The target is ferrous iron transport protein A (FeoA) from Bacteria, and the sequence used here may be one domain of it.

Target sequence: MILNKRPVFSNRSPRTHSLSTVPAGTTVRIGAVEGDRTTRFRLLELGFTPGQEITPVASAPFGGPVAVALRGTIVALRSAEADCIRL

Starting binder, a minibinder: ESYKEKLKKLIYKIFKATGNEEKFKEKPDDPYDVLLELYGELDDDDIFAFSTEGKSEEEIFNELIEMVKTALKNGNPGLAANVAITAYDLFIN

The predicted pose of the binder on its target:
Amino acid sequence: MILNKRPVFSNRSPRTHSLSTVPAGTTVRIGAVEGDRTTRFRLLELGFTPGQEITPVASAPFGGPVAVALRGTIVALRSAEADCIRL
Amino acid sequence: ESYKEKLKKLIYKIFKATGNEEKFKEKPDDPYDVLLELYGELDDDDIFAFSTEGKSEEEIFNELIEMVKTALKNGNPGLAANVAITAYDLFIN
């Protein structure tokens, strides 16, 4: 007899608390950077570090690129990389 | 020549470089949606960044245009599409 397992309450998903959910023009602060080692390293080197303020300035629909203002630069990320940036 | 017309010419070259000229011809006057579709089909893409400090709107646009041209010359149509979509989002949409 298989015991019933109640799902652990988790509403954490990449799309729920990530840069991908932030409207253009809204400044947020990075909590963490996730993803595989290559992705994390690239994002950290570009300045996406915990505590850094960033502002998405444009996003294309349907998994298109997300342009993000970070200090005096604009960085264009794929939607998947934007999902890796946790608030 | 307007920003939109300059971008449309480069977007056409992206479609040619990828063998998708017929898709461009479906919406030659407003290629944004077909460019997004093409972009999603291209696997090789990369993050890019550019500085806005001390630059006019026109200077920034011209830099993005040069990035598209360079990506095409280097055989990277995924990056070319990414830059073109980003320029379209920032300057046209």
């Amino acid at each position: 007899m298989i015991l019933n397992k109640r799902p652990v309450f988790s509403n954490r998903s990449p799309r729920t608390h990530s840069l991908s959910t932030v409207p253009a023009g809204t400044t947020v602060r990075i909590g963490a950077v996730e993803g595989d080692r290559t992705t994390r390293f690239r994002l950290l080197e570009l300045g996406f570090t915990p505590g850094q303020e960033i502002t998405p300035v444009a996003s294309a629909p349907f998994g298109g690129p997300v342009a993000v203002a970070l200090r005096g630069t604009i960085v264009a990320l794929r939607s998947a990389e934007a999902d890796c940036i946790r608030l | 020549e307007s920003y939109k017309e300059k971008l449309k010419k480069l977007i056409y070259k992206i479609f040619k470089a990828t063998g998708n000229e017929e898709k461009f011809k479906e919406k030659p006057d407003d290629p944004y949606d077909v460019l997004l579709e093409l972009y999603g089909e291209l696997d090789d893409d990369d993050i890019f960044a550019f500085s806005t400090e001390g630059k006019s709107e026109e200077e920034i646009f011209n830099e993005l245009i040069e990035m598209v041209k360079t990506a095409l010359k280097n055989g990277n149509p995924g990056l070319a599409a990414n830059v073109a979509i980003t320029a379209y989002d920032l300057f046209i949409n």

Every structure and every binding result described here comes out of a computer model; none has been measured at the bench.

Trial 1 makes the substitutions Phe50Met/Glu53Lys in the starting design, which serves as the first incumbent. The pair is predicted to bind far worse, and the incumbent stays. Phe50 lies in the binder's first strand, where its backbone pairs with the target's Ile74 and its ring rests on that same residue. Met50 keeps the backbone pairing but loses the side-chain contact. In the neighbouring loop, Glu53 sits against the target's Gly72, while Lys53 pairs with it through the backbone. Losing the broad aromatic face over Ile74 may be part of the cost, though the two changes are not separated.

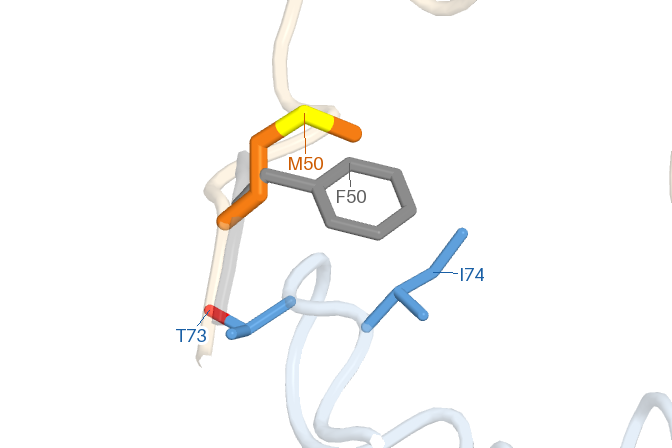
Close-up of Phe50Met, with the old side chain gray, the new one orange, and the target's Thr73 and Ile74 blue. In every panel, a dashed line is a polar contact in that particular model; a bond that most other predictions lack is treated as absent in the text.

Trial 2 makes Leu42Ile/Asp43Arg. The modelled interaction gets much weaker, so neither substitution is kept. Leu42, in helix 3, has no steady contact with the target, and Ile42 has none either. Asp43, in the loop that follows, also starts without one, but Arg43 gains a side-chain hydrogen bond to the backbone of the target's Gly63. The contacts therefore show a gain and do not explain the large loss.

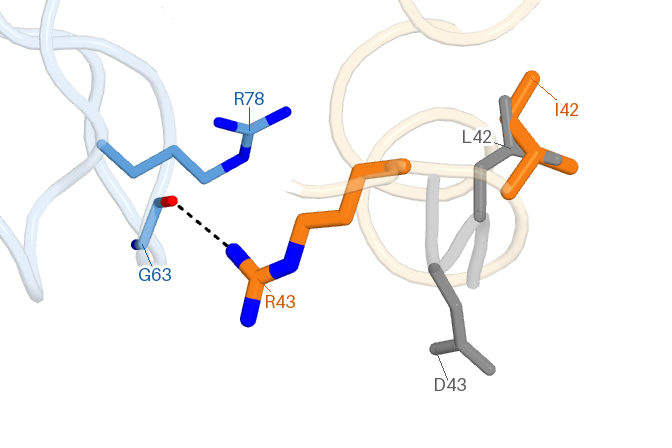
Close-up of Leu42Ile and Asp43Arg, with the target's Gly63 and Arg78 drawn.

Trial 3 makes Tyr39Phe/Asp46Val/Leu90Lys. It ranks far lower than the incumbent, which is unchanged. Tyr39, in helix 3, lies against the target's Gly64 and Pro65; Phe39 keeps Pro65, adds Arg78 and makes a backbone hydrogen bond to that arginine. Position 46, in a loop, has no steady contact before or after. Leu90, in helix 5, lightly brushes the target's Val57, Ala58 and Ile74, and Lys90 loses even that. A charged lysine probably suits this apolar patch poorly, but its share of the loss is unknown.

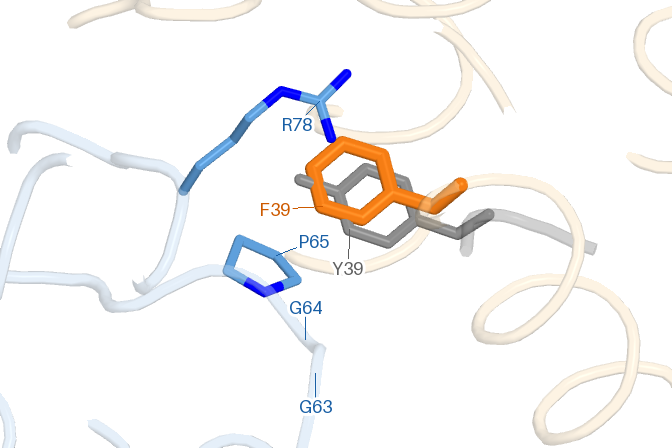
Close-up of Tyr39Phe, with the target's Gly63, Gly64, Pro65 and Arg78 drawn.

Trial 4 makes Phe48Ser/Thr52Ser/Asp89Gln. The result is a large predicted loss, and the incumbent holds. Phe48, in a loop, pairs through its backbone with the target's Ala76 and covers it with its ring. Thr52, in the loop after strand 1, pairs with Gly72, adds a side-chain hydrogen bond to that glycine's backbone, and touches Ile74. Asp89, in helix 5, only grazes Ala58, Ser59, Ala60 and Pro65. The model finds no trustworthy placement for the altered binder, so there are no new contacts to compare. Replacing Phe48 with small, polar serine removes apolar surface, which may contribute.

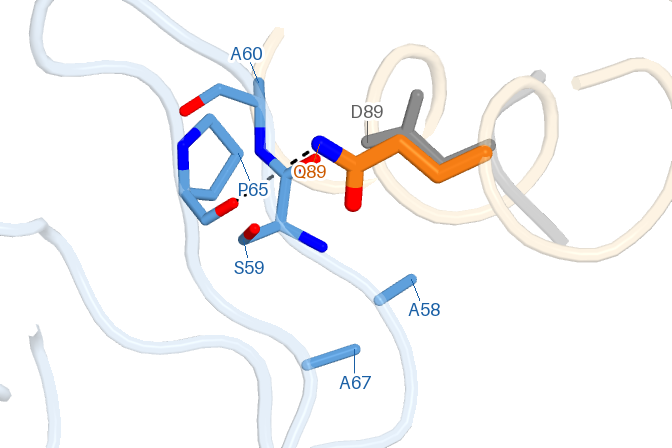
Close-up of Asp89Gln, with the target's Ala58, Ser59, Ala60, Pro65 and Ala67 drawn.

Trial 5 makes Tyr32Gln/Tyr39Phe/Ser51Glu. This version is predicted to bind far more weakly, and nothing is carried forward. Tyr32, in helix 3, rests on the target's Pro61, a contact that Gln32 does not keep. Phe39 holds on to Gly64 and Pro65 and also meets Arg78. In strand 1, Ser51 only skims Gly72 and Thr73, whereas Glu51 sits firmly on Thr73. The clearest deficit is at Pro61, where a polar glutamine is likely a poor stand-in for a side chain with more apolar surface.

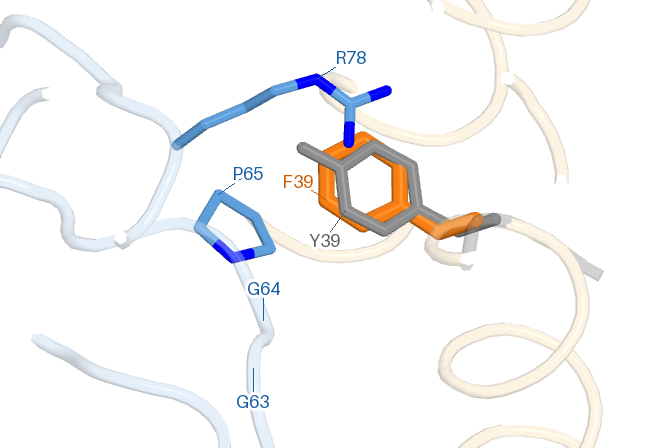
Close-up of Tyr39Phe, with the target's Gly63, Gly64, Pro65 and Arg78 drawn.

Trial 6 makes Asp33Glu/Phe48Val/Asp89Ile. The combination is predicted to bind better, and all three substitutions carry forward as the new incumbent. Position 33, in helix 3, has no steady contact before or after. Val48 keeps both the backbone pairing and the side-chain contact with the target's Ala76. In helix 5, Asp89 had only grazed its surroundings, while Ile89 settles against Ala58, Ser59 and Ala60. Nearby, Leu90 now meets Ala67 and Thr86 meets Ala76, although Tyr39 loses Gly64, Ile47 loses Leu77 and Asn82 loses Pro65. An apolar side chain plausibly fits this alanine-rich patch better than a charged one, but the three changes arrive together and none can claim the gain.

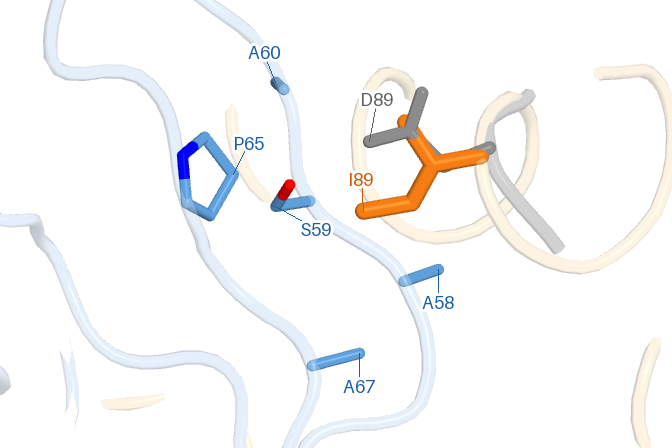
Close-up of Asp89Ile, with the target's Ala58, Ser59, Ala60, Pro65 and Ala67 drawn.

Trial 7 makes Leu36Trp/Ile89Asp. It ranks far below the incumbent, which remains in place. Leu36, in helix 3, sits on the target's Pro61, and Ile89 covers Ala58, Ser59 and Ala60. With both replaced, the model offers no reliable pose, so the fate of those contacts cannot be read. Tryptophan is much larger than leucine and may not fit here, while aspartate brings back a charge at position 89; the trial cannot divide the loss between them.

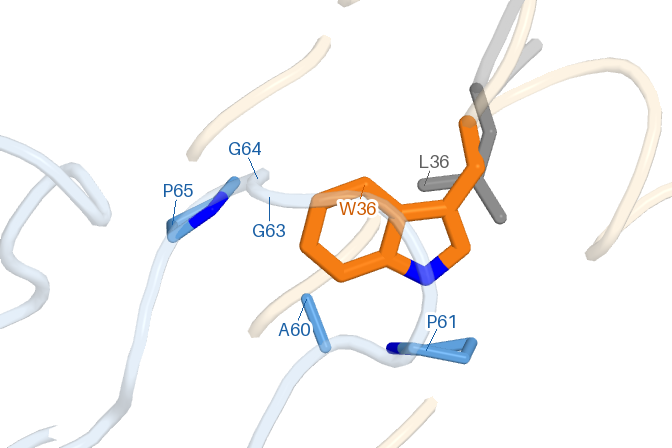
Close-up of Leu36Trp, with the target's Ala60, Pro61, Gly63, Gly64 and Pro65 drawn.

Trial 8 makes Leu36Gln/Thr52Asn. The modelled interaction weakens by a wide margin, and the incumbent stays. Leu36 had a firm hold on the target's Pro61; Gln36 makes only faint contact with Pro61, Phe62, Gly63 and Gly64. Asn52 keeps the backbone pairing with Gly72 and the contact with Ile74, but gives up the side-chain hydrogen bond to Gly72's backbone. Elsewhere, Asp44 loses its backbone hydrogen bond to Arg78, while Tyr39 moves against that arginine. Glutamine's polarity is a likely handicap beside Pro61, though the change at position 52 may matter too.

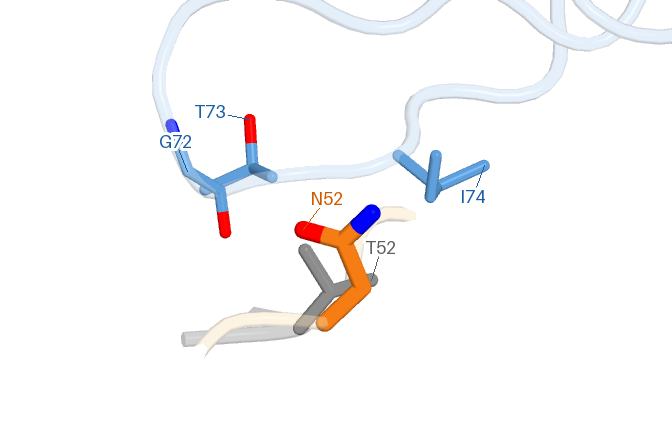
Close-up of Thr52Asn, with the target's Gly72, Thr73 and Ile74 drawn.

Trial 9 makes Asp44Glu/Asp45Leu/Ile47Val. This is a predicted loss, plain but not among the large ones, and none of the three is kept. All lie in the loop before strand 1. Asp44 makes a backbone hydrogen bond to the target's Arg78, which Glu44 lacks. Leu45 retains the backbone hydrogen bond to Arg42 and also lies on Arg78. Ile47 touches Arg42, Leu46 and Glu81; Val47 keeps the first two and loses Glu81, perhaps because valine is smaller.

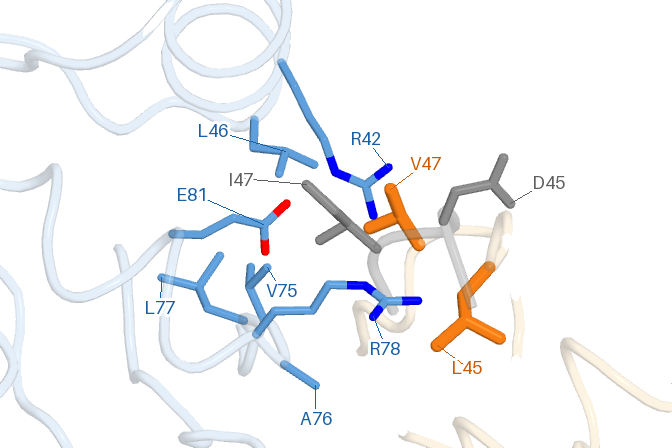
Close-up of Ile47Val and Asp45Leu, with the target's Arg42, Leu46, Val75, Ala76, Leu77, Arg78 and Glu81 drawn.

Trial 10 makes Glu22Asp/Val48Phe/Ile89Asp, two of which restore starting residues. The result is predicted to bind worse, and the incumbent is unchanged. Position 22, in helix 2, touches nothing on the target either way. Phe48 keeps the pairing and contact with Ala76. Asp89 still reaches Ala58 and Ala60 but loses Ser59, and Thr86 loses Ala76. New contacts also appear, including a salt bridge from Asp46 to the target's Arg42, so the balance is mixed. Aspartate's charge against the alanines is a reasonable suspect, not a proven one.

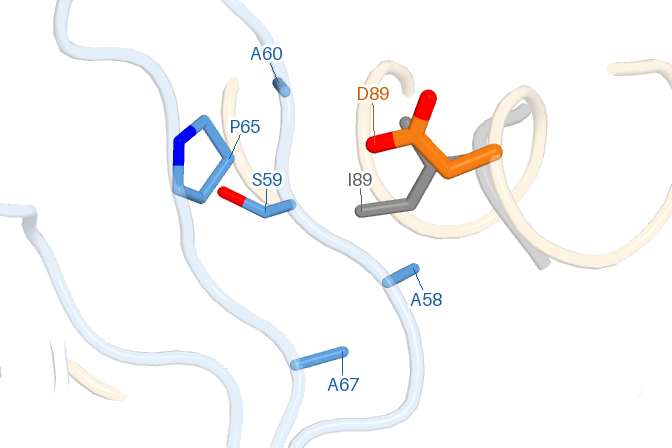
Close-up of Ile89Asp, with the target's Ala58, Ser59, Ala60, Pro65 and Ala67 drawn.

Trial 11 makes Tyr32Leu/Gly40Lys. The pair ranks higher, and both substitutions join the incumbent. Tyr32 had come to make only slight contact with the target's Ala60 and Pro61, whereas Leu32 presses properly against Pro61. Gly40, near the end of helix 3, touches nothing; Lys40 gains a side-chain hydrogen bond to the backbone of Phe62. Along the same helix, Glu33 now meets Phe62, Leu36 meets Ala60 and Tyr39 hydrogen-bonds to Arg78, while Val48 loses its side-chain contact with Ala76. Compact, apolar leucine plausibly suits Pro61, but the gain belongs to the pair.

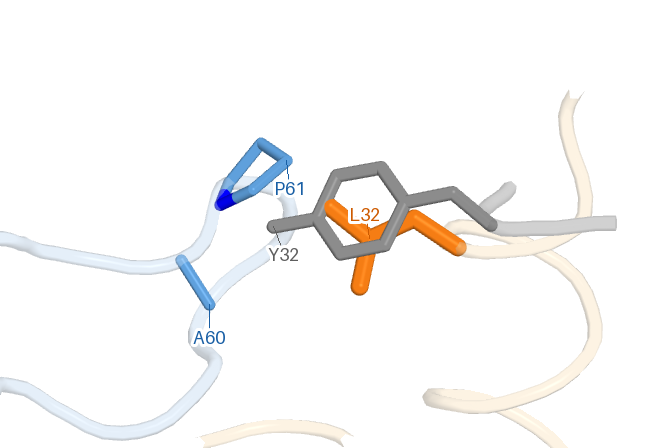
Close-up of Tyr32Leu, with the target's Ala60 and Pro61 drawn.

Trial 12 makes Phe50Leu/Leu90Arg. A large predicted loss follows, and the incumbent stays. Phe50 still pairs with and covers the target's Ile74, and Leu90 lies on Ala67 and Ile74. No dependable pose emerges for the changed binder, so the new contacts remain unknown. Arginine's charge is a likely mismatch for the apolar surroundings of position 90, but the loss of the aromatic ring at position 50 is not ruled out.

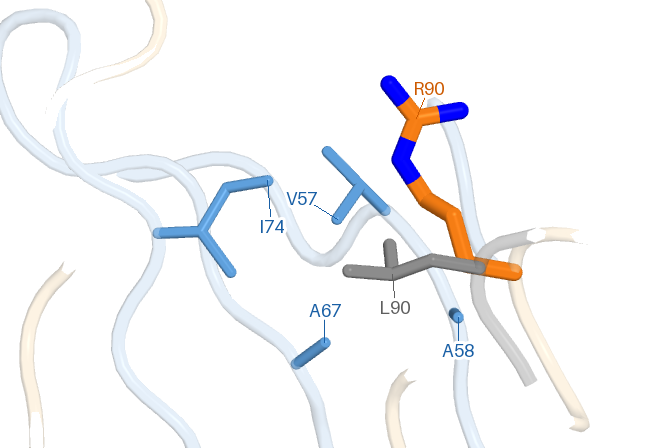
Close-up of Leu90Arg, with the target's Val57, Ala58, Ala67 and Ile74 drawn.

Trial 13 makes Phe50Glu/Glu53Leu. It is predicted to bind more weakly, and neither substitution is adopted. Glu50 preserves the backbone pairing with the target's Ile74 but not the side-chain contact. Leu53 meets Gly72 only faintly, where Glu53 had sat closely against it. A charged side chain is an unlikely partner for Ile74, which may account for some of the loss.

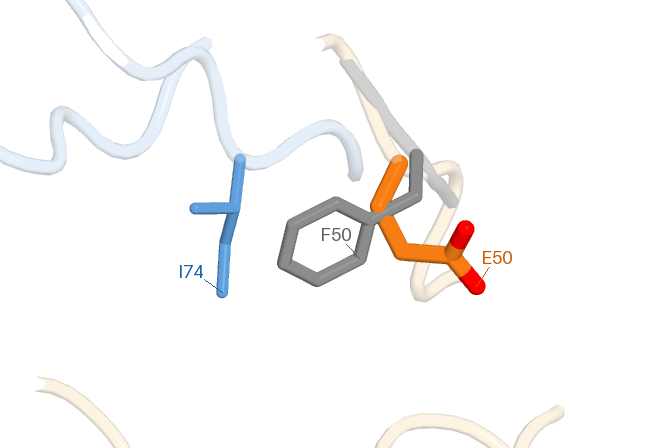
Close-up of Phe50Glu, with the target's Ile74 drawn.

Trial 14 makes Val48Phe/Glu53Thr. The modelled interaction gets weaker, and the incumbent remains. Phe48 keeps the backbone pairing with the target's Ala76 and adds side-chain contact. Thr53 exchanges its predecessor's contact with Gly72 for a side-chain hydrogen bond to that residue's backbone. The losses lie elsewhere: Asp44 gives up a salt bridge with Arg78, Asp46 a backbone hydrogen bond to the same arginine, and Leu90 its contact with Ile74. Weaker engagement of the positively charged Arg78 may matter, but how these substitutions cause it is unclear.

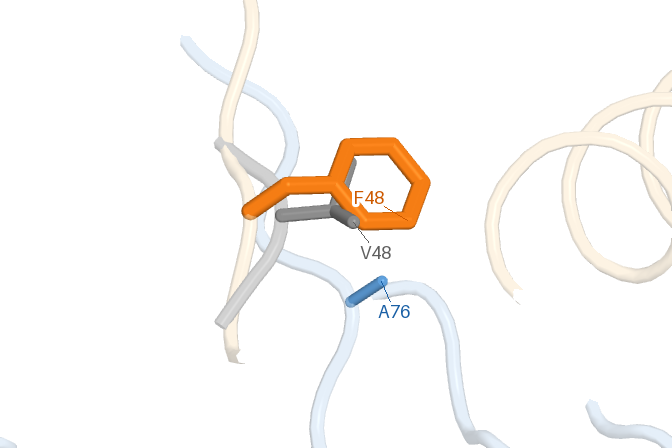
Close-up of Val48Phe, with the target's Ala76 drawn.

Trial 15 makes Glu33Tyr/Tyr39Thr/Ile47Leu. The outcome is a predicted loss, and no change is carried forward. Tyr33 stays against the target's Phe62, as Glu33 did. Thr39 loses the hydrogen bond that Tyr39 makes to Arg78, perhaps because threonine is much shorter. Leu47 keeps Arg42 but drops Leu46 and Glu81. Lys40 and Asp46 also lose their hydrogen bonds to Phe62's backbone and to Arg78, so the damage is spread out.

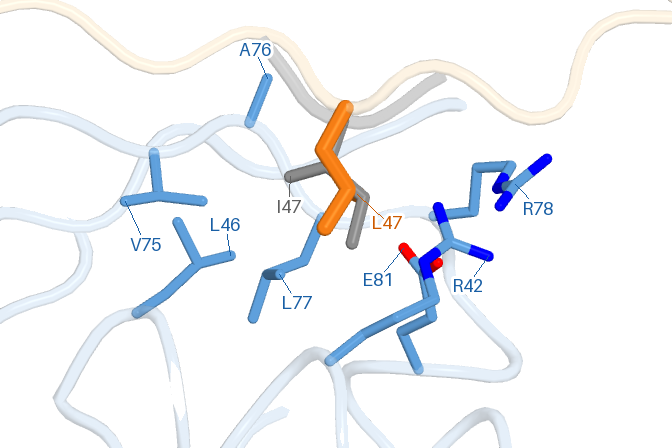
Close-up of Ile47Leu, with the target's Arg42, Leu46, Val75, Ala76, Leu77, Arg78 and Glu81 drawn.

Trial 16 makes Thr52Ser/Glu53Val. The prediction is essentially level with the incumbent, which is retained. Ser52 keeps both the backbone pairing with the target's Gly72 and the side-chain hydrogen bond to its backbone, losing only the contact with Ile74. Val53 remains against Gly72, and Leu90 loses Ile74. Serine shares threonine's hydroxyl group, which probably helps preserve the hydrogen bonding.

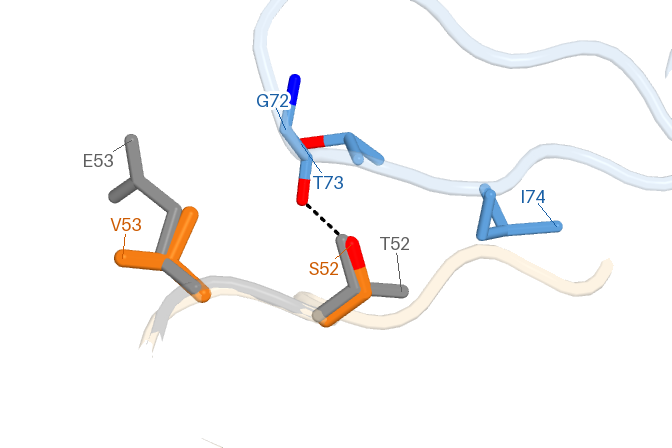
Close-up of Thr52Ser and Glu53Val, with the target's Gly72, Thr73 and Ile74 drawn.

Trial 17 makes Asp44Asn/Ile89Leu/Leu90Phe. The trio is predicted to bind far worse, and the incumbent is kept. Asn44 retains the backbone hydrogen bond to the target's Arg78 but, being uncharged, cannot keep the salt bridge; Asp45 forms one instead. Leu89 holds Ser59 and Ala60 but loses Ala58. Phe90 stays on Ile74 and trades Ala67 for Val57. These modest shifts do not fully explain so large a drop.

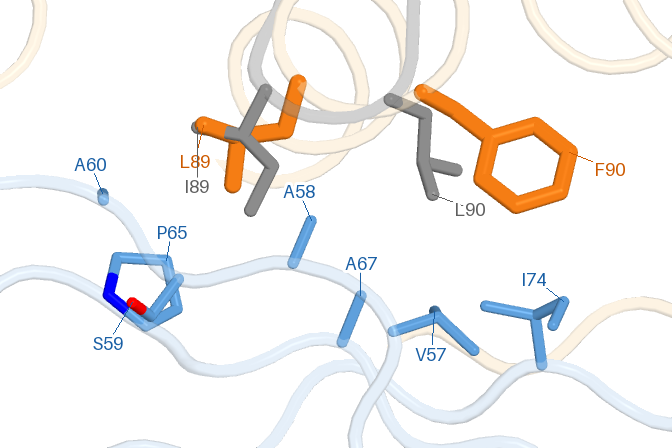
Close-up of Ile89Leu and Leu90Phe, with the target's Val57, Ala58, Ser59, Ala60, Pro65, Ala67 and Ile74 drawn.

Trial 18 makes Ala49Phe/Phe50Asn/Leu90Phe. It ranks far lower, and the incumbent stands. Ala49, in strand 1, lightly touches the target's Leu46, Ile74 and Val75; Phe50 and Leu90 both lean on Ile74. The model cannot place the altered binder with any assurance, so no new contacts can be described. The much larger side chain at position 49 and the polar one at position 50 may both disturb the strand's fit.

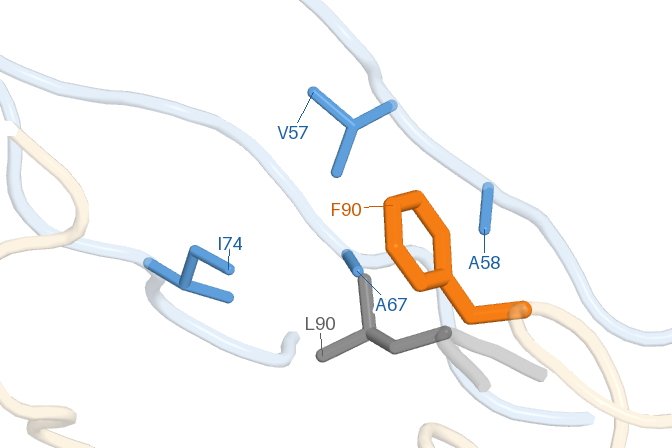
Close-up of Leu90Phe, with the target's Val57, Ala58, Ala67 and Ile74 drawn.

The overall best is the incumbent set in trial 11. It carries Tyr32Leu, Asp33Glu, Gly40Lys, Phe48Val and Asp89Ile, and is predicted to bind far better than the starting design.

Final binder: ESYKEKLKKLIYKIFKATGNEEKFKEKPDDPLEVLLELYKELDDDDIVAFSTEGKSEEEIFNELIEMVKTALKNGNPGLAANVAITAYILFIN

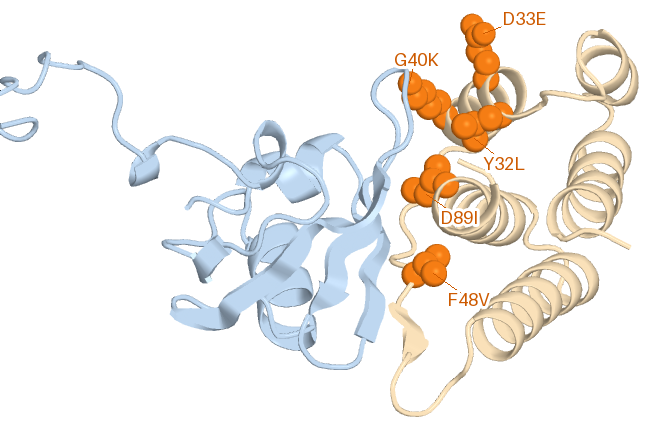
The whole final complex, with the target pale blue, the binder pale orange, and the side chains that differ from the start shown as orange spheres.

What the predictions favor is a binder that pairs its edge with the target's strand and closes apolar side chains over the surfaces on either side. Along the strand, positions 48, 50 and 52 pair through their backbones with the target's Ala76, Ile74 and Gly72. Position 50 favors phenylalanine: methionine, leucine, glutamate and asparagine all appear in losing trials, though always with company. Position 48 accepts valine, and returning to phenylalanine accompanies two losses even though it touches Ala76. At position 52, a small side chain with a hydroxyl looks useful, since serine holds level in one trial, though it also appears in a heavy loss alongside other changes. Position 53 seems more forgiving, as valine there is part of that same level result.

On helix 3, leucine at positions 32 and 36 suits the target's Pro61, and glutamine at either place accompanies a large loss. Lys40 adds a hydrogen bond to Phe62's backbone in a winning pair. Tyr39 and Asp44 both engage Arg78, and an acidic residue at position 44 can pair with its charge. Ile47 touches more of the target than valine or leucine does in its place. On helix 5, isoleucine at position 89 and leucine at position 90 fit the patch around Ala58, Ala60, Ala67 and Ile74.

The things to avoid are charge on that helix 5 patch, polar replacements facing Pro61, and loss of the aromatic ring over Ile74. Extra bulk is also risky: tryptophan at position 36 and phenylalanine at positions 49 and 90 appear only in large losses. Most of these substitutions were tried in combination, so each lesson is a lean in the predictions and not a settled rule. A new contact is no guarantee either, as Arg43 shows.